Target, the coenzyme PQQ synthesis protein D (PqqD) from Desulfitobacteriaceae: MSSKSERIGLDSCVGRPKELPTAEVGGEVVMMSLDKGKYFALDSVGSRIWELMEKPQTVKEIIQCLLEEYEVDEQTCRNNVLEFLNKLDEEGLMELIEDR

Starting binder, a nanobody numbered sequentially along its chain: QVQLVESGGGLVQPGGRLRLSCAASGFTFNFSSMQWYRQSPGTERELVAAISSRIGTTDYGDSVKGRFTISRDNAKTTVYLEMNSLKPEDTATYYCSARQASINYWGRGTQVTVSS

Backbone model:
């Protein structure tokens, strides 16, 4: 069985895990993993990506939104978004949504 | 237990260059914005550069724009400040900072002295 992180690409559809406790502090998201006994604090950019994940979105759609909102080239944006999502996946803070 | 450890400061001539490093631990570096501040004796600490967790979004103080470059290496949990065309007024203690849930954490600083 392949690793979940190996399957996140531009066409992957990503969403928030069900029942993940979150809070907003100073306009930025804090997530609590009760299982790990840890808090995960996102900065403003990470919080914006999290906001875009409120409903399932492809990675490509997330990238397009960010390119319109931030001064960044497409390759940098793509690499950074994939790296961020891989880290969320590693910590169990996102779900891959499989469409059939 | 956020820890931020700066290094790379020193004495350099005007027009010279230095690279500062800040090794970070005790938090999820990949999700955090990182900043460099500086402070000269008798002054308030001022923002030098900031970098977001993603997308290479950066911001710079007016006096260093075009001369300094902030960058990060998420695999090494390290933030950098490349300082070029250094001037005597850049002389200061440089501090690394991380913002976590609206709280700023600080390193102990590294001294940069620009003198002929």
């Amino acid at each position: 069985m392949s690793s979940k992180s190996e399957r996140i690409g531009l066409d992957s559809c990503v969403g928030r895990p069900k029942e993940l406790p979150t809070a907003e502090v100073g306009g930025e998201v804090v997530m609590m993993s009760l299982d790990k006994g840890k808090y995960f604090a996102l900065d403003s950019v990470g919080s914006r990506i999290w906001e875009l994940m409120e409903k399932p979105q492809t990675v490509k759609e997330i990238i397009q939104c960010l390119l319109e909102e931030y001064e960044v080239d497409e390759q940098t944006c793509r690499n950074n978004v994939l790296e961020f999502l891989n880290k969320l996946d590693e910590e169990g803070l996102m779900e891959l949504i499989e469409d059939r | 237990q956020v820890q931020l450890v700066e290094s790379g400061g020193g004495l350099v001539q005007p027009g010279g260059r230095l690279r500062l490093s800040c090794a970070a631990s005790g938090f999820t570096f990949n999700f955090s914005s990182m900043q460099w501040y500086r402070q000269s004796p008798g002054t308030e600490r001022e923002l030098v550069a900031a970098i977001s967790s993603r997308i290479g979004t950066t911001d710079y103080g007016d006096s260093v724009k075009g001369r300094f470059t902030i960058s990060r290496d998420n695999a090494k949990t390290t933030v950098y400040l490349e300082m070029n065309s250094l001037k005597p007024e850049d002389t200061a203690t440089y501090y690394c900072s991380a913002r976590q849930a609206s709280i700023n954490y600080w390193g102990r600083g590294t001294q940069v002295t620009v003198s002929s």

The site combined helices, strands and loops of PqqD. From the binder's CDR1, Phe31 lay against target Phe40, Leu42, Phe84, Lys87 and Leu88, while binder Ser33 and Ser53 hydrogen-bonded to target Asp43. In CDR2, Arg54 formed a salt bridge with target Glu83, and Ile55 met a hydrophobic patch around target Val45 and Leu66. All structures here were computed, and every gain, loss or tie is likewise an estimate rather than a measurement.

The first mutant combined p.Ser52Thr and p.Arg54Phe and was predicted to strengthen binding. Binder Thr52 kept the contact with target Val45. Phe54 gave up the salt bridge but nestled among target Val45, Ile49, Leu66, Asn80, Val81 and Phe84, with a backbone hydrogen bond to Asn80. Burying that greasy surface plausibly outweighed the lost charge pair, although neither substitution was tested alone. Both were carried forward.

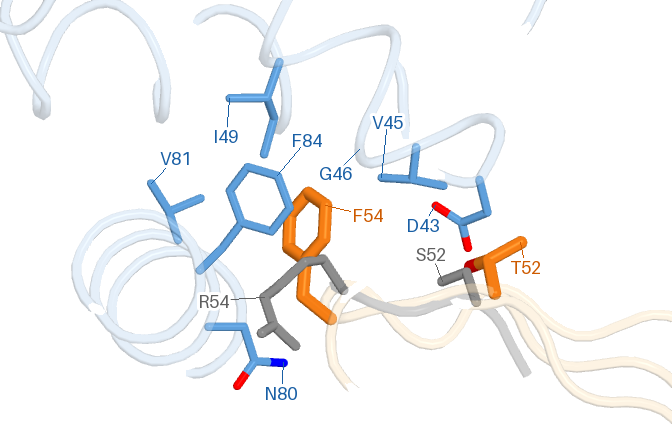
Binder p.Arg54Phe and p.Ser52Thr near target Val45, Ile49 and Phe84, with old side chains gray, new ones orange and target residues blue. Here and below, any dashes link polar atoms that lie close in one sampled model; the description keeps to bonds found in a majority of the models.

With p.Thr28Ser, p.Ser32Leu and p.Ser102Thr, computed binding went down against the running best. Binder residue 28 lost its packing on target Lys87, Leu32 reached target Ala41, and CDR3 residue 102 still only grazed target Val25. The shorter side chain at 28 or the bulkier one at 32 could have been responsible.

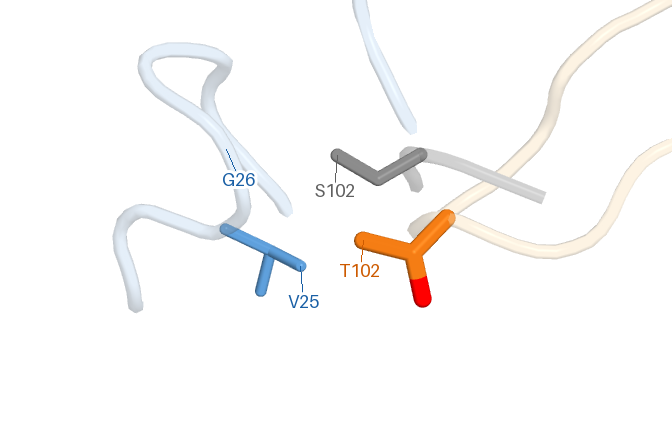
Binder p.Ser102Thr beside target Val25 and Gly26.

On its own, p.Ile55Tyr was predicted to boost binding, and it joined the running best. The contacts did not explain why. Binder Ile55 had packed against target Val45, Tyr70, Val72 and Cys77, whereas Tyr55 merely brushed Asn80 and Glu83. Framework Asn74 gained a hydrogen bond to target Glu83, but binder Ser33 and Phe54 each lost one.

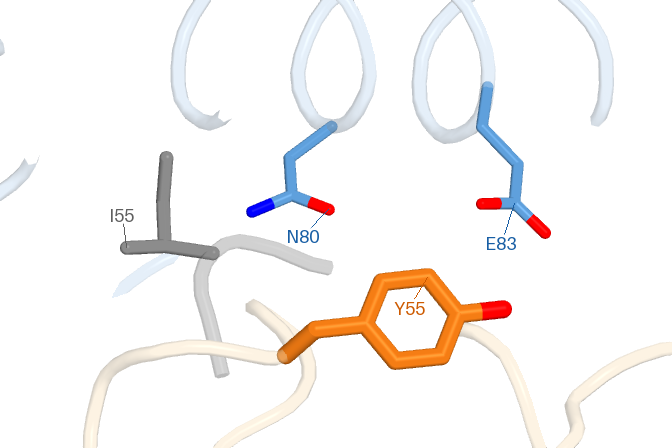
Binder p.Ile55Tyr near target Asn80 and Glu83, with the old binder laid onto the new pose.

Combining p.Asn30Glu, p.Tyr55Ile and p.Thr58Pro left computed binding about level, so none was kept. Binder Ile55 returned to the hydrophobic patch, Glu30 rested on target Lys87 as asparagine had, and residue 58 made no lasting target contact in either form.

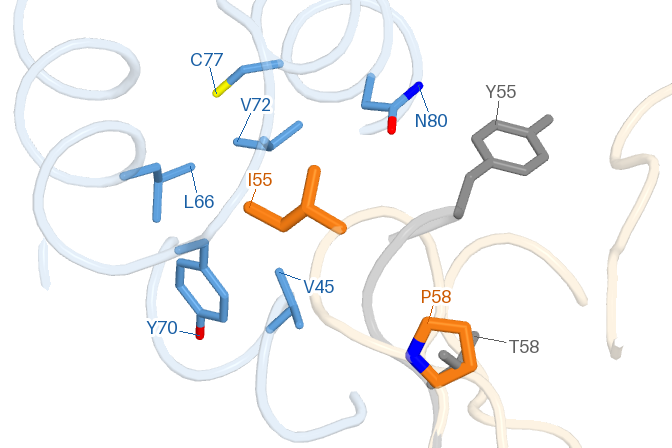
Binder p.Tyr55Ile and p.Thr58Pro with target Val45, Leu66, Tyr70 and Val72, the old binder laid onto the new pose.

The mutant carrying p.Asn30Glu, p.Phe54Met and p.Thr57Asn was more likely to bind, by the model, and became the running best. Flexible Met54 kept target Val45, Leu66 and Asn80 while trading Ile49 and Val81 for Val72 and Cys77. Binder Asn57 newly touched target Tyr70, and binder Ser53 gained a backbone hydrogen bond to target Asn80. Glu30 placed a complementary charge by target Lys87, though without a salt bridge. The credit could not be divided among the three.

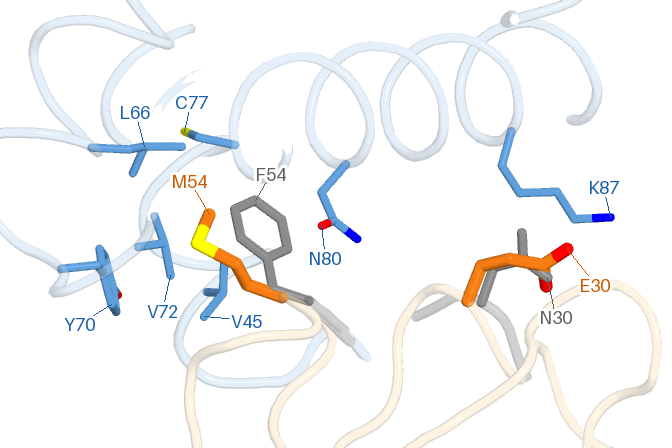
Binder p.Phe54Met and p.Asn30Glu with target Val45, Leu66, Val72, Cys77 and Lys87.

Next, p.Ser32Glu was predicted to weaken binding. The serine had only skimmed target Asp43; the glutamate leaned on target Ala41, and neighboring binder Ser33 exchanged its packing on Asp43 for a hydrogen bond. Leu32 had accompanied the same shift, suggesting that a larger side chain here nudged the loop.

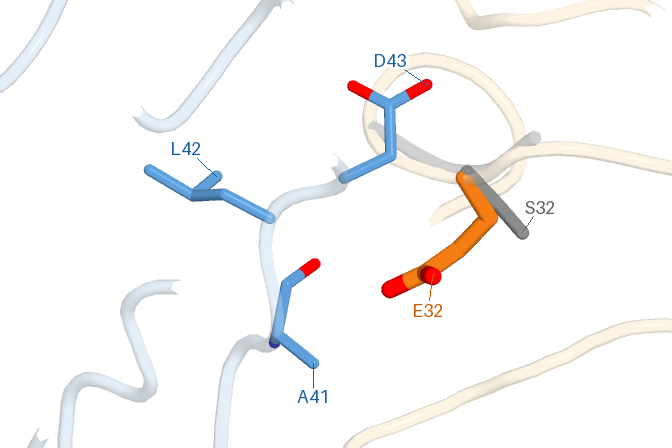
Binder p.Ser32Glu beside target Ala41, Leu42 and Asp43.

Computed binding fell sharply with p.Thr52Tyr. The ring still touched target Val45, but the surrounding CDR2 contacts suffered: binder Ser53 lost its bond to target Asn80, Met54 exchanged target Val72 for Ile49, and Asn57 left target Tyr70. Tyrosine was probably too large to let the loop sit as before.

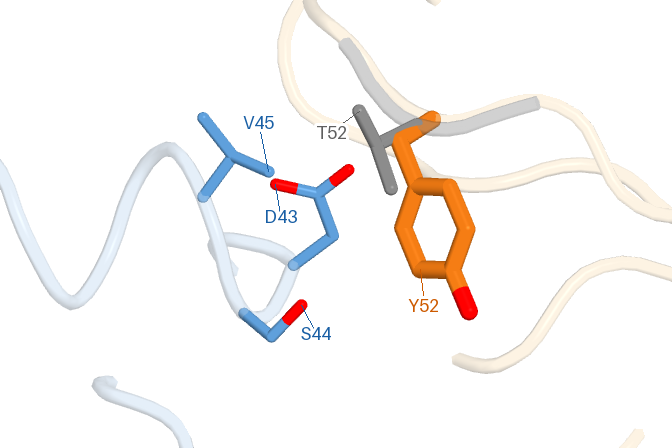
Binder p.Thr52Tyr beside target Asp43, Ser44 and Val45.

Together, p.Ser32Gly and p.Ser53Asp made the binder far less likely to bind, by the model, and no reliable pose emerged. Binder Ser53 had hydrogen-bonded to target Asp43, so an aspartate there would put two negative charges side by side. Glycine may also have loosened CDR1.

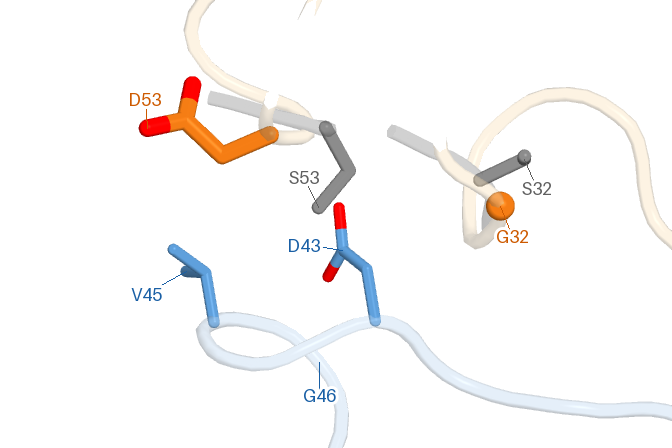
Binder p.Ser53Asp and p.Ser32Gly near target Asp43, Val45 and Gly46.

The pair p.Phe31Leu and p.Thr52Leu was predicted to destabilize the complex severely. Binder Leu31 retained the backbone bond to target Asp43 but no longer reached Phe40 or Leu88. Leu52 stayed on target Val45, while binder Ser53 lost its bond to target Asn80. An underfilled pocket at 31, crowding at 52, or both could account for this.

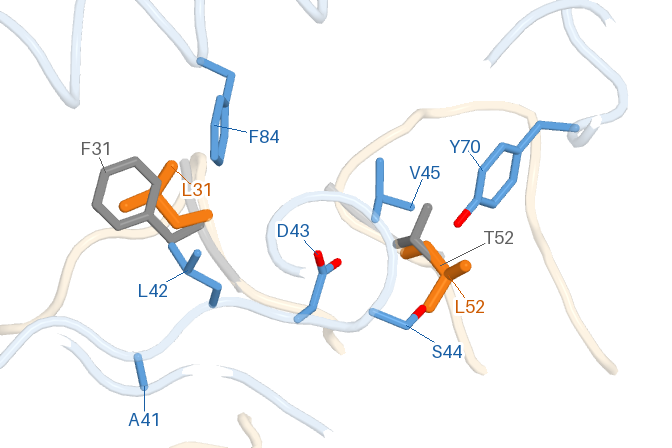
Binder p.Phe31Leu and p.Thr52Leu with target Leu42, Asp43, Val45 and Phe84.

A lone p.Met54Tyr was predicted to diminish binding. Tyr54 lay against target Asn80, Glu83 and Phe84, leaving the patch that methionine had filled, and binder Tyr55 moved onto target Val45, Tyr70 and Val72. Binder Ser53 and Asn74 both lost hydrogen bonds. Since phenylalanine had fitted the patch, the hydroxyl may have been the obstacle.

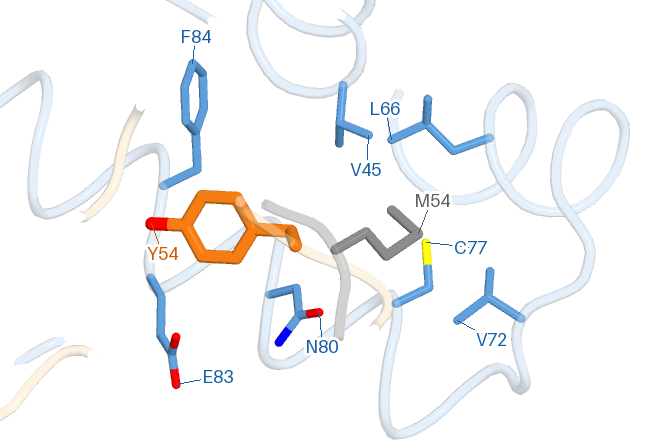
Binder p.Met54Tyr with target Val45, Leu66, Asn80, Glu83 and Phe84.

With p.Phe31Asn alone, computed binding went down steeply, and the binder could not be placed with confidence. A small polar amide presumably could not replace the ring that had nestled among target Phe40, Leu42, Phe84 and Leu88.

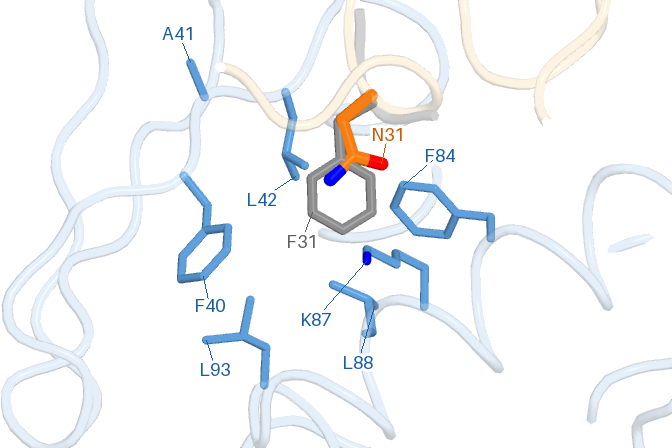
Binder p.Phe31Asn near target Phe40, Leu42, Phe84 and Leu88, laid onto the earlier design's pose.

The triple mutant p.Phe31Arg, p.Thr52Ile and p.Ser53Arg was predicted to weaken binding greatly and gave no trustworthy pose. In the earlier arrangement, binder Arg31 would bring a charge into a hydrophobic pocket, and Arg53 would need much more room than serine beside target Asp43. Their effects could not be separated from that of Ile52.

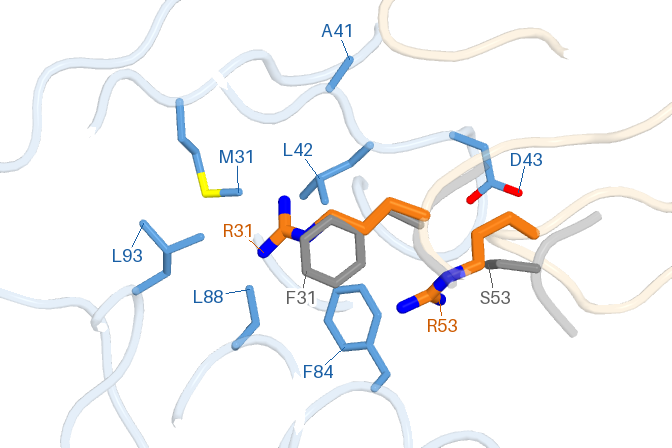
Binder p.Phe31Arg and p.Ser53Arg near target Leu42, Asp43 and Phe84, laid onto the earlier design's pose.

In CDR3, p.Ser102Asn made essentially no difference to predicted binding and was not kept. Binder Ser102 had hydrogen-bonded to the backbone of target Val25, while asparagine only grazed Val25 and Gly26. That peripheral bond apparently contributed little.

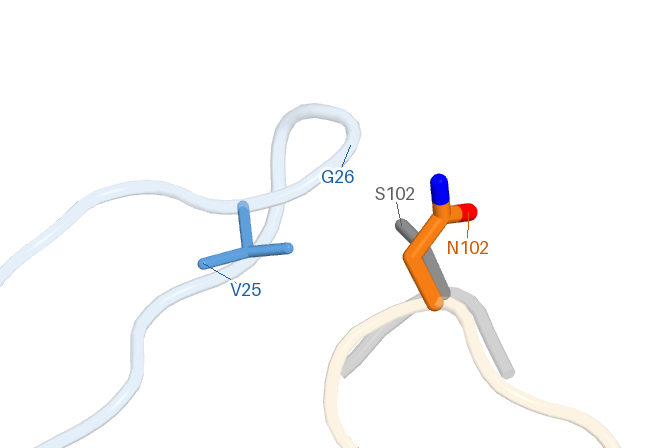
Binder p.Ser102Asn beside target Val25 and Gly26.

Bringing together p.Thr52Tyr, p.Met54Phe and p.Tyr55Ile was predicted to diminish binding drastically. Binder Phe54 and Ile55 both covered the patch around target Val45, yet binder Ser53 lost its bond to target Asn80, and Thr28 left target Lys87. Phe54 and Ile55 had coexisted in an earlier running best, so Tyr52, already costly alone, was the likeliest cause.

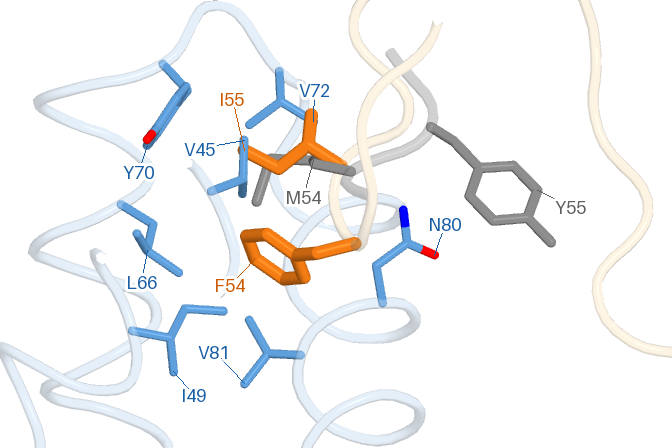
Binder p.Met54Phe and p.Tyr55Ile with target Val45, Ile49, Leu66, Tyr70 and Val72.

A mutant with p.Phe31Asn, p.Ser33Tyr and p.Asn57Leu was much less likely to bind, by the model, and had no dependable pose. Binder Ser33 had rested on target Asp43, and Asn57 on target Tyr70. Because Asn31 alone had caused a similar drop, little could be learned about the other two substitutions.

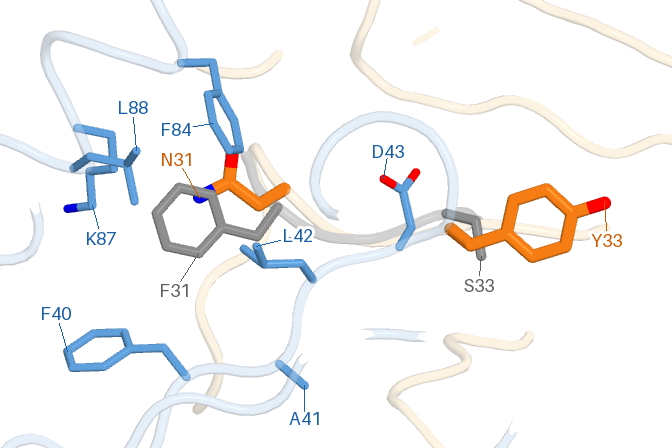
Binder p.Phe31Asn and p.Ser33Tyr near target Phe40, Asp43 and Phe84, laid onto the earlier design's pose.

For p.Met54Arg with p.Tyr55Gly, the prediction was a strongly destabilized complex, with no convincing placement. The starting binder had accommodated Arg54, but with Ile55 covering the hydrophobic patch. Here neither position offered a nonpolar side chain to target Val45 and Leu66, which may explain the difference.

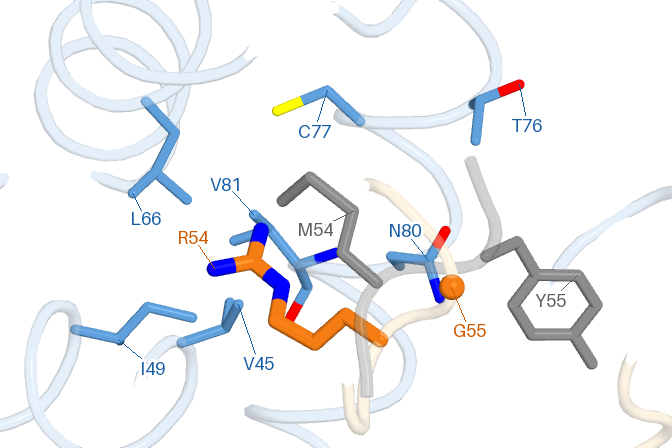
Binder p.Met54Arg and p.Tyr55Gly near target Val45, Leu66 and Asn80, laid onto the earlier design's pose.

After p.Ser32Arg, computed binding went down. The arginine only skimmed target Ala41 and Asp43, forming no salt bridge, and binder Ser33 again swapped packing on Asp43 for a hydrogen bond. With both charges disfavored at binder position 32, size seemed the more likely problem.

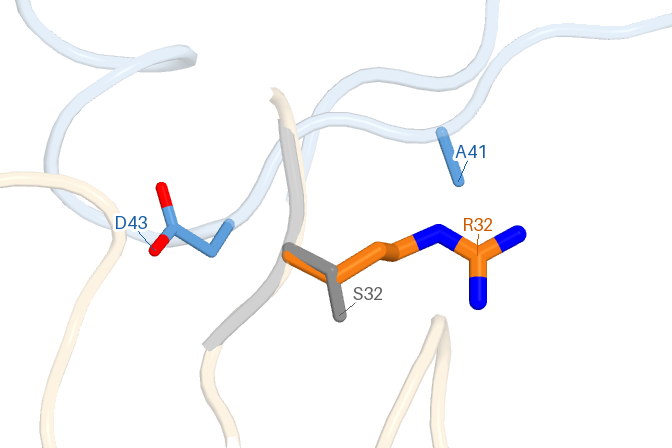
Binder p.Ser32Arg beside target Ala41 and Asp43.

The substitution p.Tyr55Ser was predicted to leave binding about unchanged, and the running best stayed. Binder Ser55 kept the backbone hydrogen bond to target Asn80 without the ring's packing, although binder Ser53 lost its own bond there. With Met54 filling the patch, the side chain at 55 seemed to matter little.

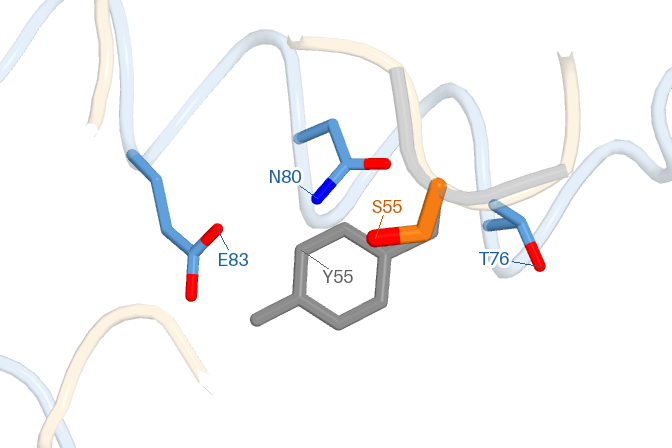
Binder p.Tyr55Ser beside target Thr76, Asn80 and Glu83.

The best design overall was the fifth mutant, carrying p.Asn30Glu, p.Ser52Thr, p.Arg54Met, p.Ile55Tyr and p.Thr57Asn relative to the start. It had a confidently modelled interface and was predicted to bind far more strongly than the starting nanobody.

Its sequence: QVQLVESGGGLVQPGGRLRLSCAASGFTFEFSSMQWYRQSPGTERELVAAITSMYGNTDYGDSVKGRFTISRDNAKTTVYLEMNSLKPEDTATYYCSARQASINYWGRGTQVTVSS

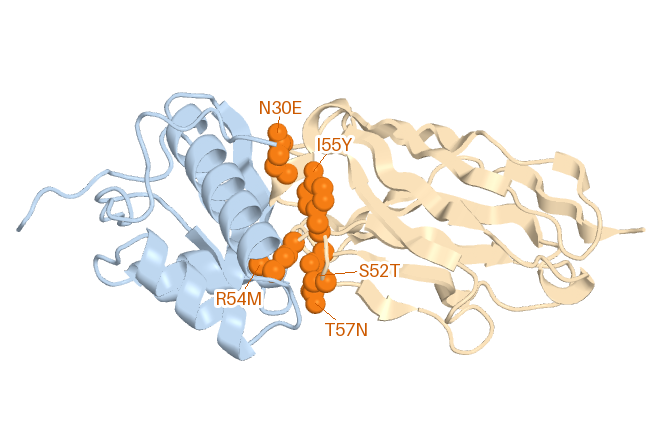
The whole final complex, with the target pale blue, the binder pale orange and side chains that differ from the start as orange spheres.

For this target, the predictions favored two hydrophobic anchors on the binder. One was Phe31, in the pocket formed by target Phe40, Leu42, Phe84 and Leu88; every mutant replacing it did far worse. The other was a nonpolar residue at 54, methionine in the best design, against target Val45, Leu66, Val72 and Cys77. Between them, the favored designs kept binder Ser33 and Ser53 hydrogen-bonded to target Asp43, with a compact threonine at 52 against target Val45. Binder positions 55 and 102 tolerated some variation, while Glu30 and Asn57 were never tested alone. The predictions argued against a polar residue at 31, long side chains at 32, tyrosine at 52 or 54, and leaving the Val45 patch without a hydrophobic partner. Charge at 53 also looked risky, though it was only tried alongside other substitutions.